The surface that this nanobody covered lay where helices, short strands and loops meet on bacteriophage lambda head decoration protein D, from Bilophila. It mixed hydrophobic side chains with charged ones and with exposed backbone.

The target sequence, possibly a single domain of the protein, was: MSKIIVNTEVMGPDFSELVLHELNYEWSREVVTLAASEKELPFGLVLMREAGKYKPLTESTVSEAQKLGGDPIAVLITGLPAGESDQTGTVIRRGAILNGAALKFDASVTTLQAEAKLALSDLGIVIKE

The starting nanobody was: QVQLVESGGGLVQAGGSLRLSCAASGSTSNIFIMGWYRQAPGKQRELVATIDIFDDTIYADSVKGRFTISRDNAKNTVYLQMNSLKPEDTAVYYCRHLYLTEYAQLYYWGQGTQVTVSS

Computed backbone of the complex, before any changes:
């Protein structure tokens, strides 16, 4: 039943399960623009910035997230509904410890989740398993 | 204030092993994540492995099972044990320490050490 998945992912009842520690949440978080999405964007979703907007990280773009000086990777902490317009959301961008079991990935990310976690670690986002 | 000195690179035959070291001097109380990177000629620098303050490790798929990152807090040193080396591992290897304060992430890089794997 999609209601259970929606409640777990969209209602964000697991925020405290995702974000285990932040030294300074005023600094670790950023307000960003998310590109219009036909799907709901659940909290915990791993994102990548492209052309000034964040979109779900996909299997094909993981290598871009690993480049020094490339597009930044981040983790969504404000669940957002589907819509035809860009939206504002908040991400963990740096300086935090996250629960790896609570991270969400786009369905396309089937073989490169560890690579994505490596990119997060590179940016100062510790993934605790 | 922090200086990183890498060592342990060199020439090795395929199938061989090397151990890289990265010693940090200066203040280390704010180290949050340590990592190894590599850059082959004509390619972009890529992440190889990270280790965090809980000693949890993450590896690039290309080295998983062959490389091991570790650290010795008493010596302020991070290691990369490289086993079953392949010619594709030939690169300059860099260590990086990420320091976290309330208002900044500070990145410190080592100078790089050459690893050459001959067939």
């Amino acid at each position: 039943m999609s209601k259970i998945i929606v409640n777990t992912e969209v209602m964000g009842p697991d925020f405290s399960e995702l974000v285990l520690h932040e030294l300074n949440y005023e600094w670790s978080r950023e307000v960003v623009t998310l590109a219009a999405s036909e799907k709901e964007l659940p909290f915990g979703l791993v994102l990548m910035r492209e052309a000034g907007k964040y979109k779900p990280l996909t299997e094909s773009t993981v290598s871009e997230a690993q480049k020094l000086g490339g597009d930044p990777i981040a983790v969504l902490i404000t669940g957002l509904p589907a819509g035809e317009s860009d939206q504002t959301g908040t991400v963990i961008r740096r300086g935090a410890i996250l629960n790896g079991a609570a991270l969400k990935f786009d369905a396309s990310v089937t073989t490169l989740q560890a690579e994505a976690k490596l990119a997060l670690s590179d940016l100062g986002i510790v993934i605790k398993e | 204030q922090v200086q990183l000195v890498e060592s342990g690179g060199g020439l090795v035959q395929a199938g061989g092993s090397l151990r890289l070291s990265c010693a940090a001097s200066g203040s280390t109380s704010n180290i949050f994540i340590m990592g190894w990177y590599r850059q082959a000629p004509g390619k972009q620098r890529e992440l190889v492995a990270t280790i965090d303050i809980f000693d949890d490790t993450i590896y690039a798929d290309s080295v998983k099972g062959r490389f091991t990152i570790s650290r010795d807090n008493a010596k302020n040193t991070v290691y990369l044990q490289m086993n079953s080396l392949k010619p594709e591992d030939t690169a300059v290897y860099y260590c990086r320490h990420l320091y976290l304060t309330e208002y900044a992430q500070l990145y410190y890089w080592g100078q790089g050490t050459q690893v050459t794997v001959s067939s």

Every structure here, and every gain or loss in binding, was calculated rather than measured. Residues are numbered sequentially along each chain, not by an antibody scheme.

At the start, the nanobody's CDR1 and CDR2 lay over the target's Ile97 and Val126 and the helix bearing Leu118 and Ser121. In CDR3, Arg96 formed a salt bridge with the target's Asp122, and the rest of the loop reached toward the target's Leu23 and Trp27. Framework residues also touched the helix. Each variant was built on the best design so far, called the reference, and compared with it.

The variant F32G/Y103Q was predicted to bind more tightly and became the reference. In CDR1, Phe32 had packed against the target's Ile97 and Val126, whereas glycine made no lasting contact. In CDR3, Tyr103 had formed a backbone hydrogen bond with the target's Trp27, which glutamine only grazed. The nanobody's Leu100 moved from the target's Trp27 and Gly95 to Gly124. The loops may have settled more comfortably without the two rings, but the contacts do not explain the gain.

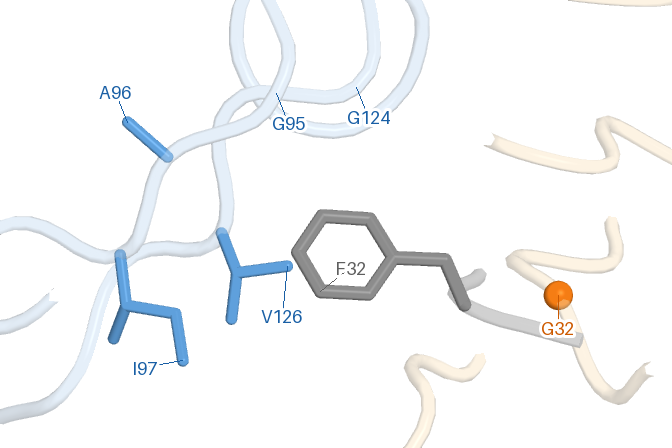
F32G near the target's Ile97 and Val126, with the old side chain in gray, the new one in orange and target residues in blue. In every panel, a dashed line is a polar contact in that particular model; a bond that most other predictions lack is treated as absent in the text.

With F54Y/Y107F, computed binding went down sharply, and the variant had no reliable pose. Phe54 in CDR2 had rested on the target's Ile97, Val126 and Lys128, and Tyr107 in CDR3 had hydrogen-bonded to the backbone of the target's Asp122. One ring gained a hydroxyl and the other lost one, so either could have been responsible. The reference was kept.

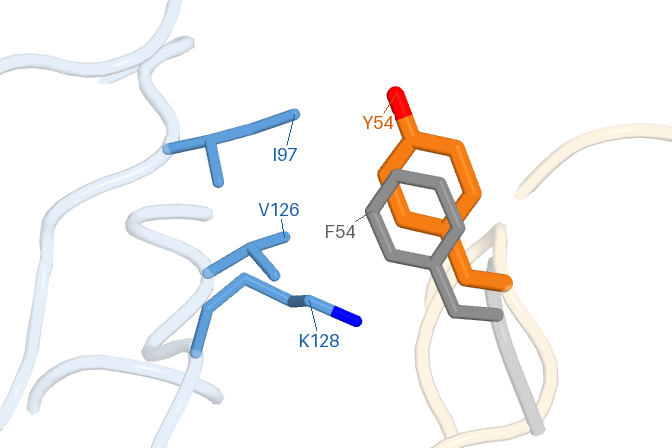
F54Y beside the target's Ile97, Val126 and Lys128.

D52N, in CDR2, raised predicted affinity and was carried forward. Asp52 had simply packed on the target's Val126. Asparagine kept that contact and added a hydrogen bond to the backbone of the target's Ile127. Nearby, the nanobody's Asp56 gave up a salt bridge with the target's Lys128 and bonded to the backbone of Glu129. Unlike a carboxylate, an amide can donate a hydrogen bond and carries no charge to bury, which probably suited this strand edge. Because the substitution came alone, the gain can be assigned to it.

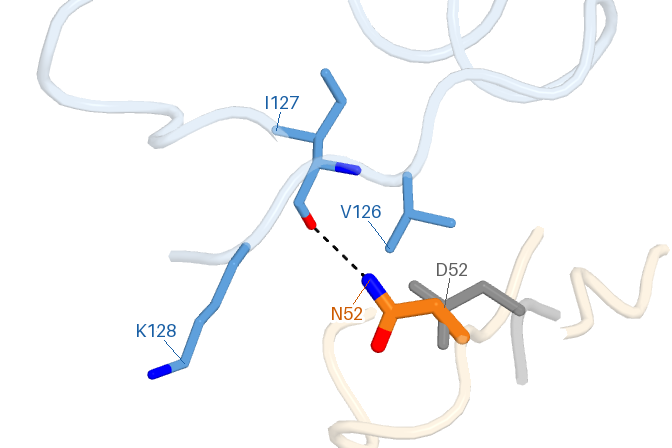
D52N alongside the target's Val126, Ile127 and Lys128.

I33V/L98M was computed to be unfavorable and was dropped. Ile33 in CDR1 had packed against the target's Ser121, Gly124 and Val126, but valine, one carbon smaller, scarcely reached Ser121 and Val126. In CDR3, methionine lay on the target's Gly124 as Leu98 had. The nanobody's Thr50 and Phe54 also lost some packing, so a looser fit is a plausible cause.

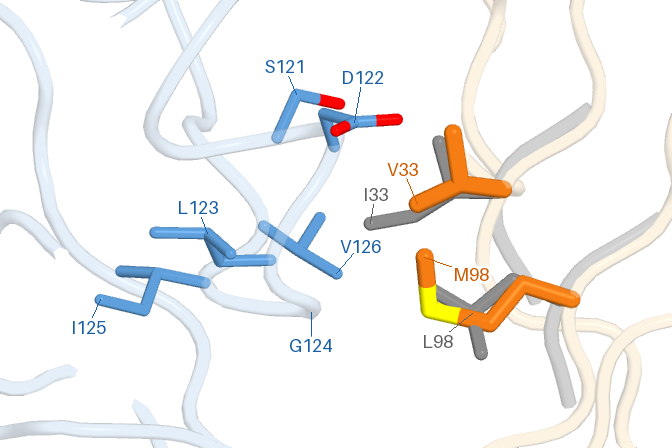
I33V and L98M against the target stretch from Ser121 to Val126.

Predicted affinity fell steeply for R96G/Q103F, which could not be placed on the target with confidence and was discarded. Arg96 had held the target's Asp122 through both a salt bridge and a hydrogen bond to its backbone, and glycine can replace neither side-chain interaction. That loss seems the likelier cause, although Gln103, which by then had a backbone hydrogen bond with the target's Trp27, changed too.

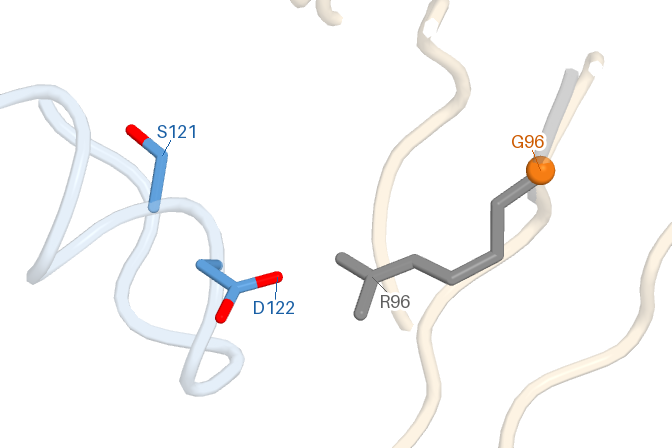
R96G near the target's Ser121 and Asp122, with the variant laid onto the earlier design's pose.

I58Q/L98F was predicted to bind much more weakly, leaving the reference in place. Ile58 in CDR2 had packed on the target's Lys117 and Leu118. Glutamine kept Leu118 and hydrogen-bonded to the target's Glu129, while Phe98 added the target's Leu123 to the Gly124 contact that leucine had made. However, the nanobody's Tyr37, Leu47 and Arg96 each lost a contact with the target's Asp122. The larger ring may have pushed the helix away, which would show how new contacts can cost more than they bring.

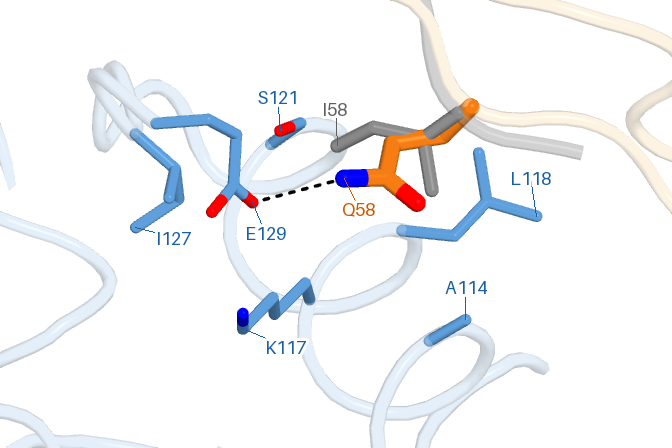
I58Q among the target's Lys117, Leu118 and Glu129.

The CDR2 pair D56H/Y59W proved strongly unfavorable in the calculation, gave no dependable pose and was set aside. Asp56 had lain against the target's Lys128 and Glu129, hydrogen-bonding to the backbone of the latter, whereas Tyr59 had only brushed the target's Ala114 and Leu118. Losing a small acidic group beside a lysine could have mattered, as could the bulk of tryptophan.

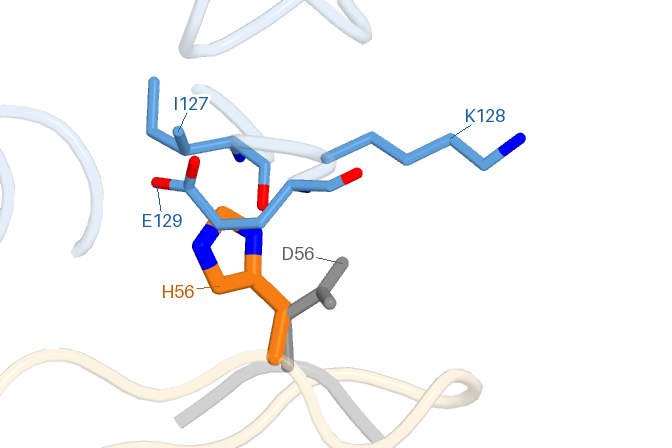
D56H by the target's Ile127, Lys128 and Glu129, with the variant superposed on the earlier design's pose.

For I33E/Y107F, computed binding went up, and this variant became the reference. Glutamate kept isoleucine's packing on the target's Val126 and hydrogen-bonded to Ser121. Its methylenes could thus meet the hydrophobic residue while its tip met the polar one. Position 107 touched the target only lightly with either ring. In CDR3, Arg96 gained a hydrogen bond to the backbone of the target's Ser121, and Gln105 one to that of Gly95. Since Y107F was tolerated here, suspicion for the earlier F54Y/Y107F loss shifted toward Tyr54.

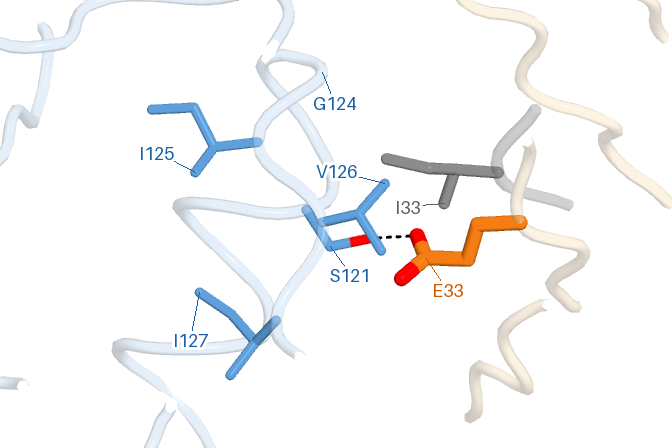
I33E near the target's Ser121 and Val126.

E33Q/F54V brought a large fall in predicted affinity, with no trustworthy pose, and was not kept. Glu33 had bridged the target's Ser121 and Val126, and Phe54 had covered the target's Ile97 and Lys128. Glutamine preserves glutamate's shape without its charge, while valine has far less reach than a phenyl ring. Lost packing at position 54 is a reasonable guess, but the two effects were not separated.

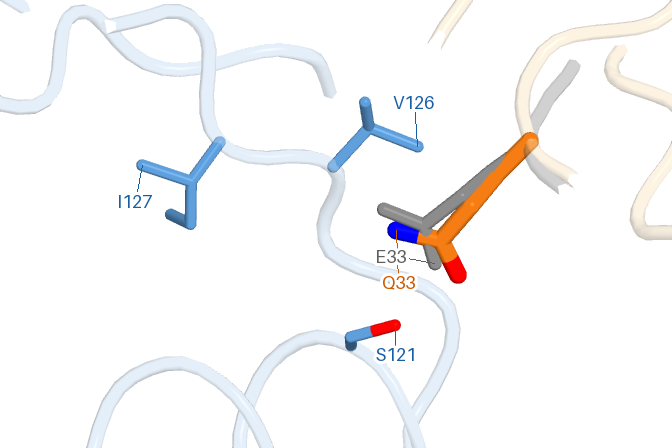
E33Q near the target's Ser121, Val126 and Ile127, with the variant placed in the earlier design's pose.

G32V/A104E was computed to be favorable and took over as the reference. Where Gly32 had made no stable contact, valine lightly touched the target's Ile97 and Val126. In CDR3, Ala104 had skimmed the target's Trp27, and glutamate skimmed Leu23 instead. Such faint contacts explain little, though replacing a flexible glycine may have steadied CDR1.

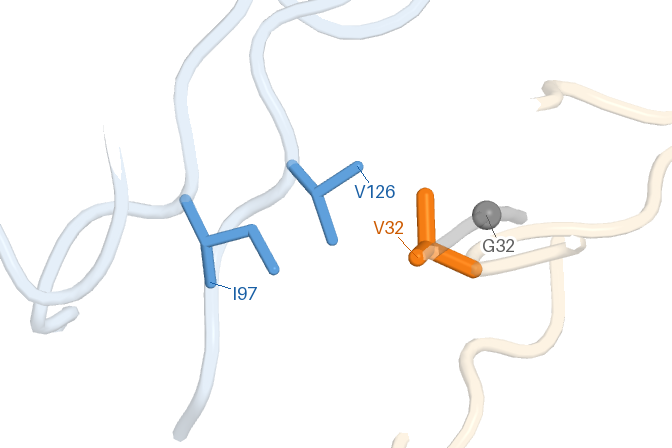
G32V facing the target's Ile97 and Val126.

Computed binding dropped a long way with E33P/L100A, whose pose was uncertain, so the reference stood. Proline could not reproduce the hydrogen bond from Glu33 to the target's Ser121, and it also constrains the backbone. Leu100 had packed against the target's His21, Leu23, Gly95 and Ala96, a patch that alanine was probably too small to cover.

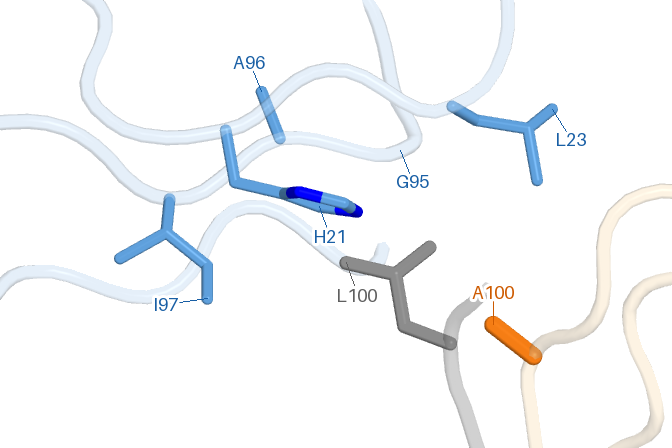
L100A near the target's His21, Leu23, Gly95 and Ala96, with the variant laid onto the earlier design's pose.

F54N/Q105L was predicted to bind far more weakly, produced no convincing pose and was rejected. Phe54 had packed on the target's Ile97 and Lys128, and Gln105 had hydrogen-bonded to the backbone of the target's Gly95 and Leu123. The variant put an amide at a packing site and a hydrocarbon at a hydrogen-bonding site, and either mismatch might have sufficed.

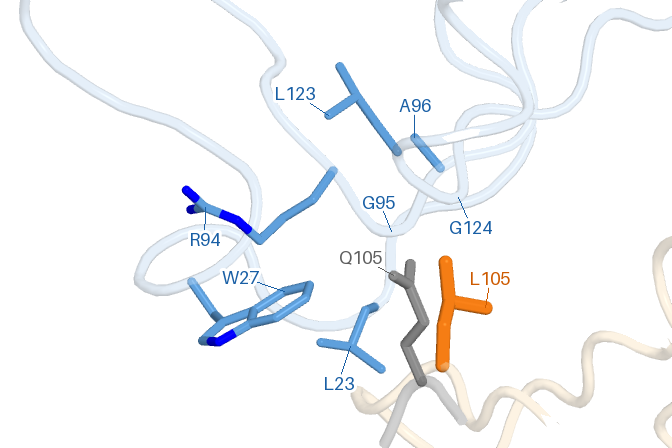
Q105L near the target's Trp27, Gly95 and Leu123, with the variant overlaid on the earlier design's pose.

Predicted affinity rose with I58T/L100F, which became the reference. Threonine kept isoleucine's contacts with the target's Ala114 and Leu118 but let go of Lys117. Phenylalanine retained all of leucine's partners on the target, His21, Leu23, Gly95 and Ala96, and extended to Ile97. The nanobody's Val32 now packed on the target's Val126, and its Thr50 on Leu118. Fuller coverage by the flat ring is an attractive explanation, although Thr58 may have contributed.

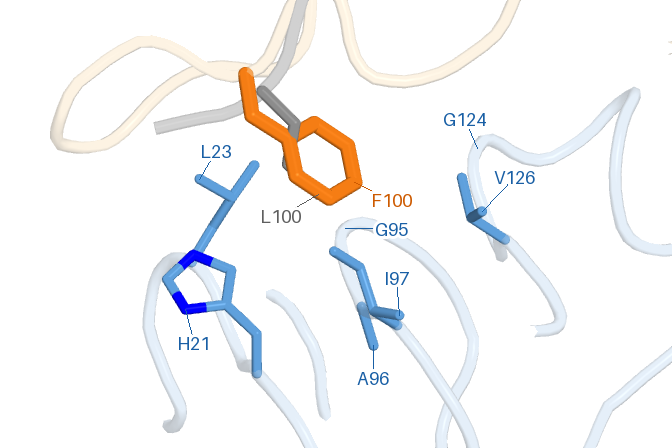
L100F against the target's His21, Leu23, Gly95, Ala96 and Ile97.

E104I/F107Y lowered computed binding and was not adopted. Isoleucine, like Glu104, hardly met the target's Leu23. Phe107 had been in only light contact, whereas tyrosine hydrogen-bonded to the target backbone at Asp122, Leu123 and Gly124. The framework's Gln44 lost its packing on the target's Lys67. The new bonds may not have repaid the cost of taking a hydroxyl out of water, or the loss may have come from position 104.

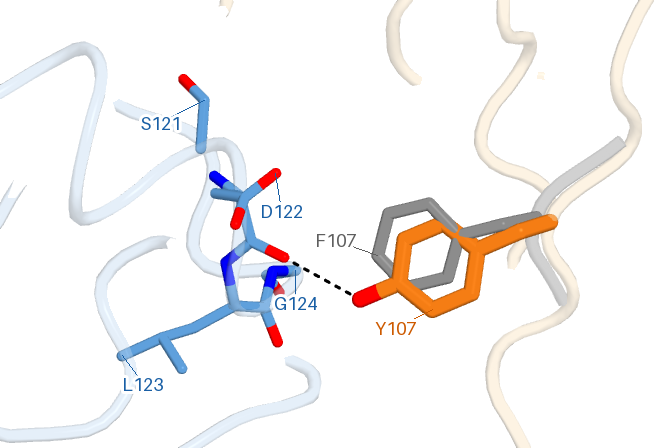
F107Y beside the target's Ser121, Asp122, Leu123 and Gly124.

The calculation found F100I/E104Y strongly unfavorable, and the reference was retained. Isoleucine kept the target's Leu23 and Gly95 but lost His21, Ala96 and Ile97, which the ring had covered. Tyr104, replacing a glutamate that had itself made little contact, merely grazed the target's Leu23 and Trp27. The nanobody's Val32 also came off the target's Val126. The shrunken footprint at position 100 probably accounted for much of the loss.

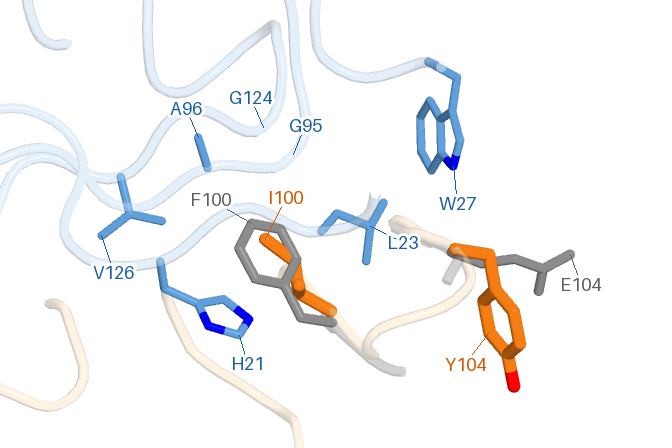
F100I and E104Y near the target's His21, Leu23, Trp27 and Gly95.

F54M/E104M was predicted to bind more weakly and was passed over. Methionine at position 54 still touched the target's Lys128 but no longer Ile97, suggesting that a flexible chain was an incomplete substitute for the ring. Met104 stayed as marginal to the target's Leu23 as glutamate had been, though losing that charge could also have counted.

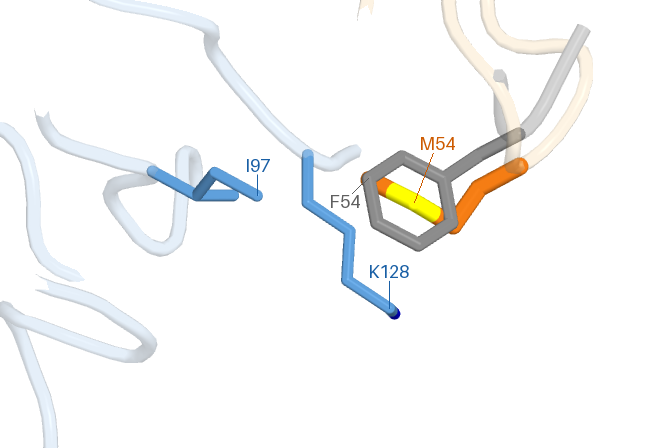
F54M next to the target's Ile97 and Lys128.

With F100Y/Q105Y, predicted affinity fell substantially, and the reference again stood. The pose shifted, and Tyr100 left the patch that phenylalanine had covered, keeping only a faint contact with the target's Gly124. Tyr105 spread over the target's Leu23, Trp27, Gly95 and Gly124, preserving glutamine's hydrogen bond to the Gly95 backbone but not the one to Leu123. The two rings may have competed for the same space, or the hydroxyl at position 100 may have fitted poorly.

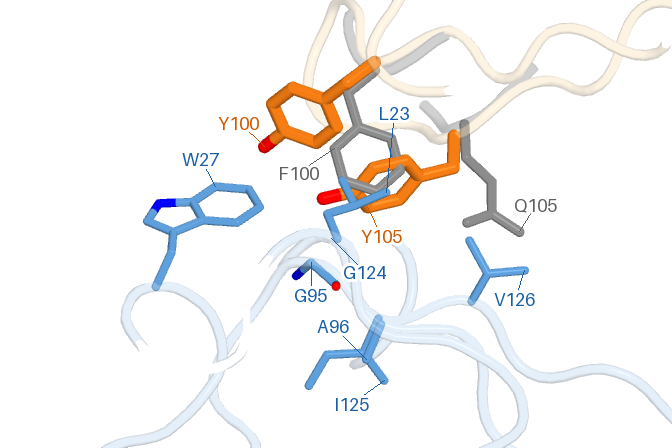
Q105Y and F100Y near the target's Leu23, Trp27, Gly95 and Gly124, with the old binder laid onto the new pose.

N52D/E104V sent computed binding down markedly and was not carried forward. Aspartate still packed on the target's Val126 but lost asparagine's hydrogen bond to the Ile127 backbone, and the nanobody's Val32 slipped off Val126. Val104, like glutamate, made almost no contact with the target's Leu23. The result agreed with the earlier gain from D52N alone, although position 104 may have added to the loss.

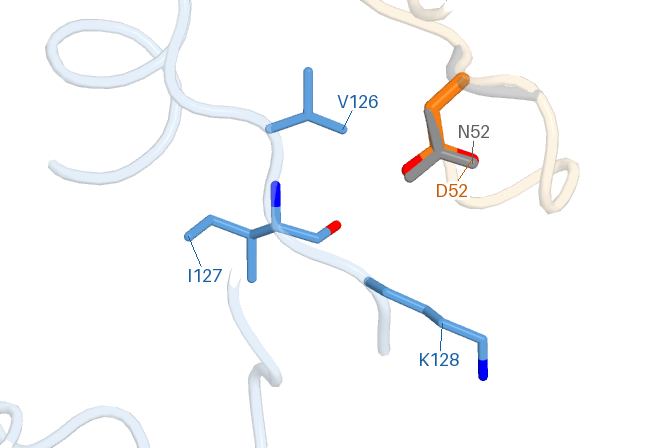
N52D alongside the target's Val126, Ile127 and Lys128.

The best design overall was therefore the reference established by I58T/L100F. It differed from the start by F32V/I33E/D52N/I58T/L100F/Y103Q/A104E/Y107F, was predicted to bind far more tightly, and had a confidently modelled interface.

Its sequence was: QVQLVESGGGLVQAGGSLRLSCAASGSTSNIVEMGWYRQAPGKQRELVATINIFDDTTYADSVKGRFTISRDNAKNTVYLQMNSLKPEDTAVYYCRHLYFTEQEQLFYWGQGTQVTVSS

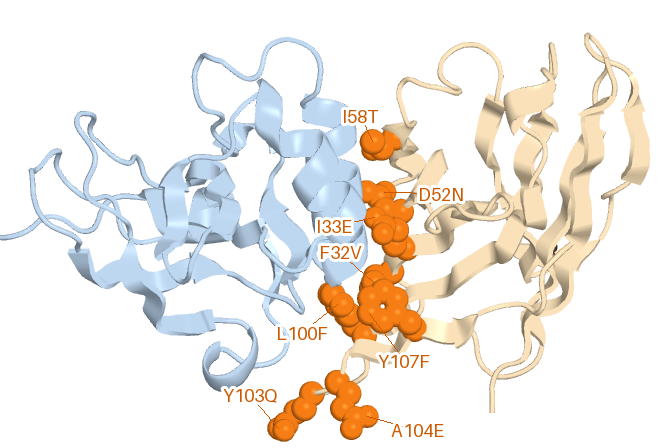
The whole final complex, with the target in pale blue, the nanobody in pale orange and the side chains that differ from the start as orange spheres.

Taken together, the predictions favored a binder that covered the target's hydrophobic patches while hydrogen-bonding to the backbone between them. For packing, they favored phenylalanine at nanobody position 100, over the target's His21, Leu23 and Gly95 to Ile97, and at position 54, against the target's Ile97 and Lys128. Valine at position 32 sat on the target's Val126, and threonine was enough at position 58 to meet Leu118.

Among polar residues, the clearest predicted preference was for Asn52, bonded to the backbone of the target's Ile127. The favored design also paired Glu33 and Arg96 with the target's Ser121, Asp56 with its Glu129 backbone, and Gln105 with its Gly95 and Leu123 backbone. The framework's Tyr37 and Leu47 held the target's helix at Asp122 and Leu118.

The predictions argued against aspartate at position 52, smaller or hydroxylated replacements for Phe54 and Phe100, extra bulk at position 98, and removal of Arg96 or Gln105. Every variant that replaced Glu104 also lost computed binding, for reasons its contacts did not reveal. Apart from the preference at position 52, these lessons came from paired substitutions and remain inferences about the individual residues.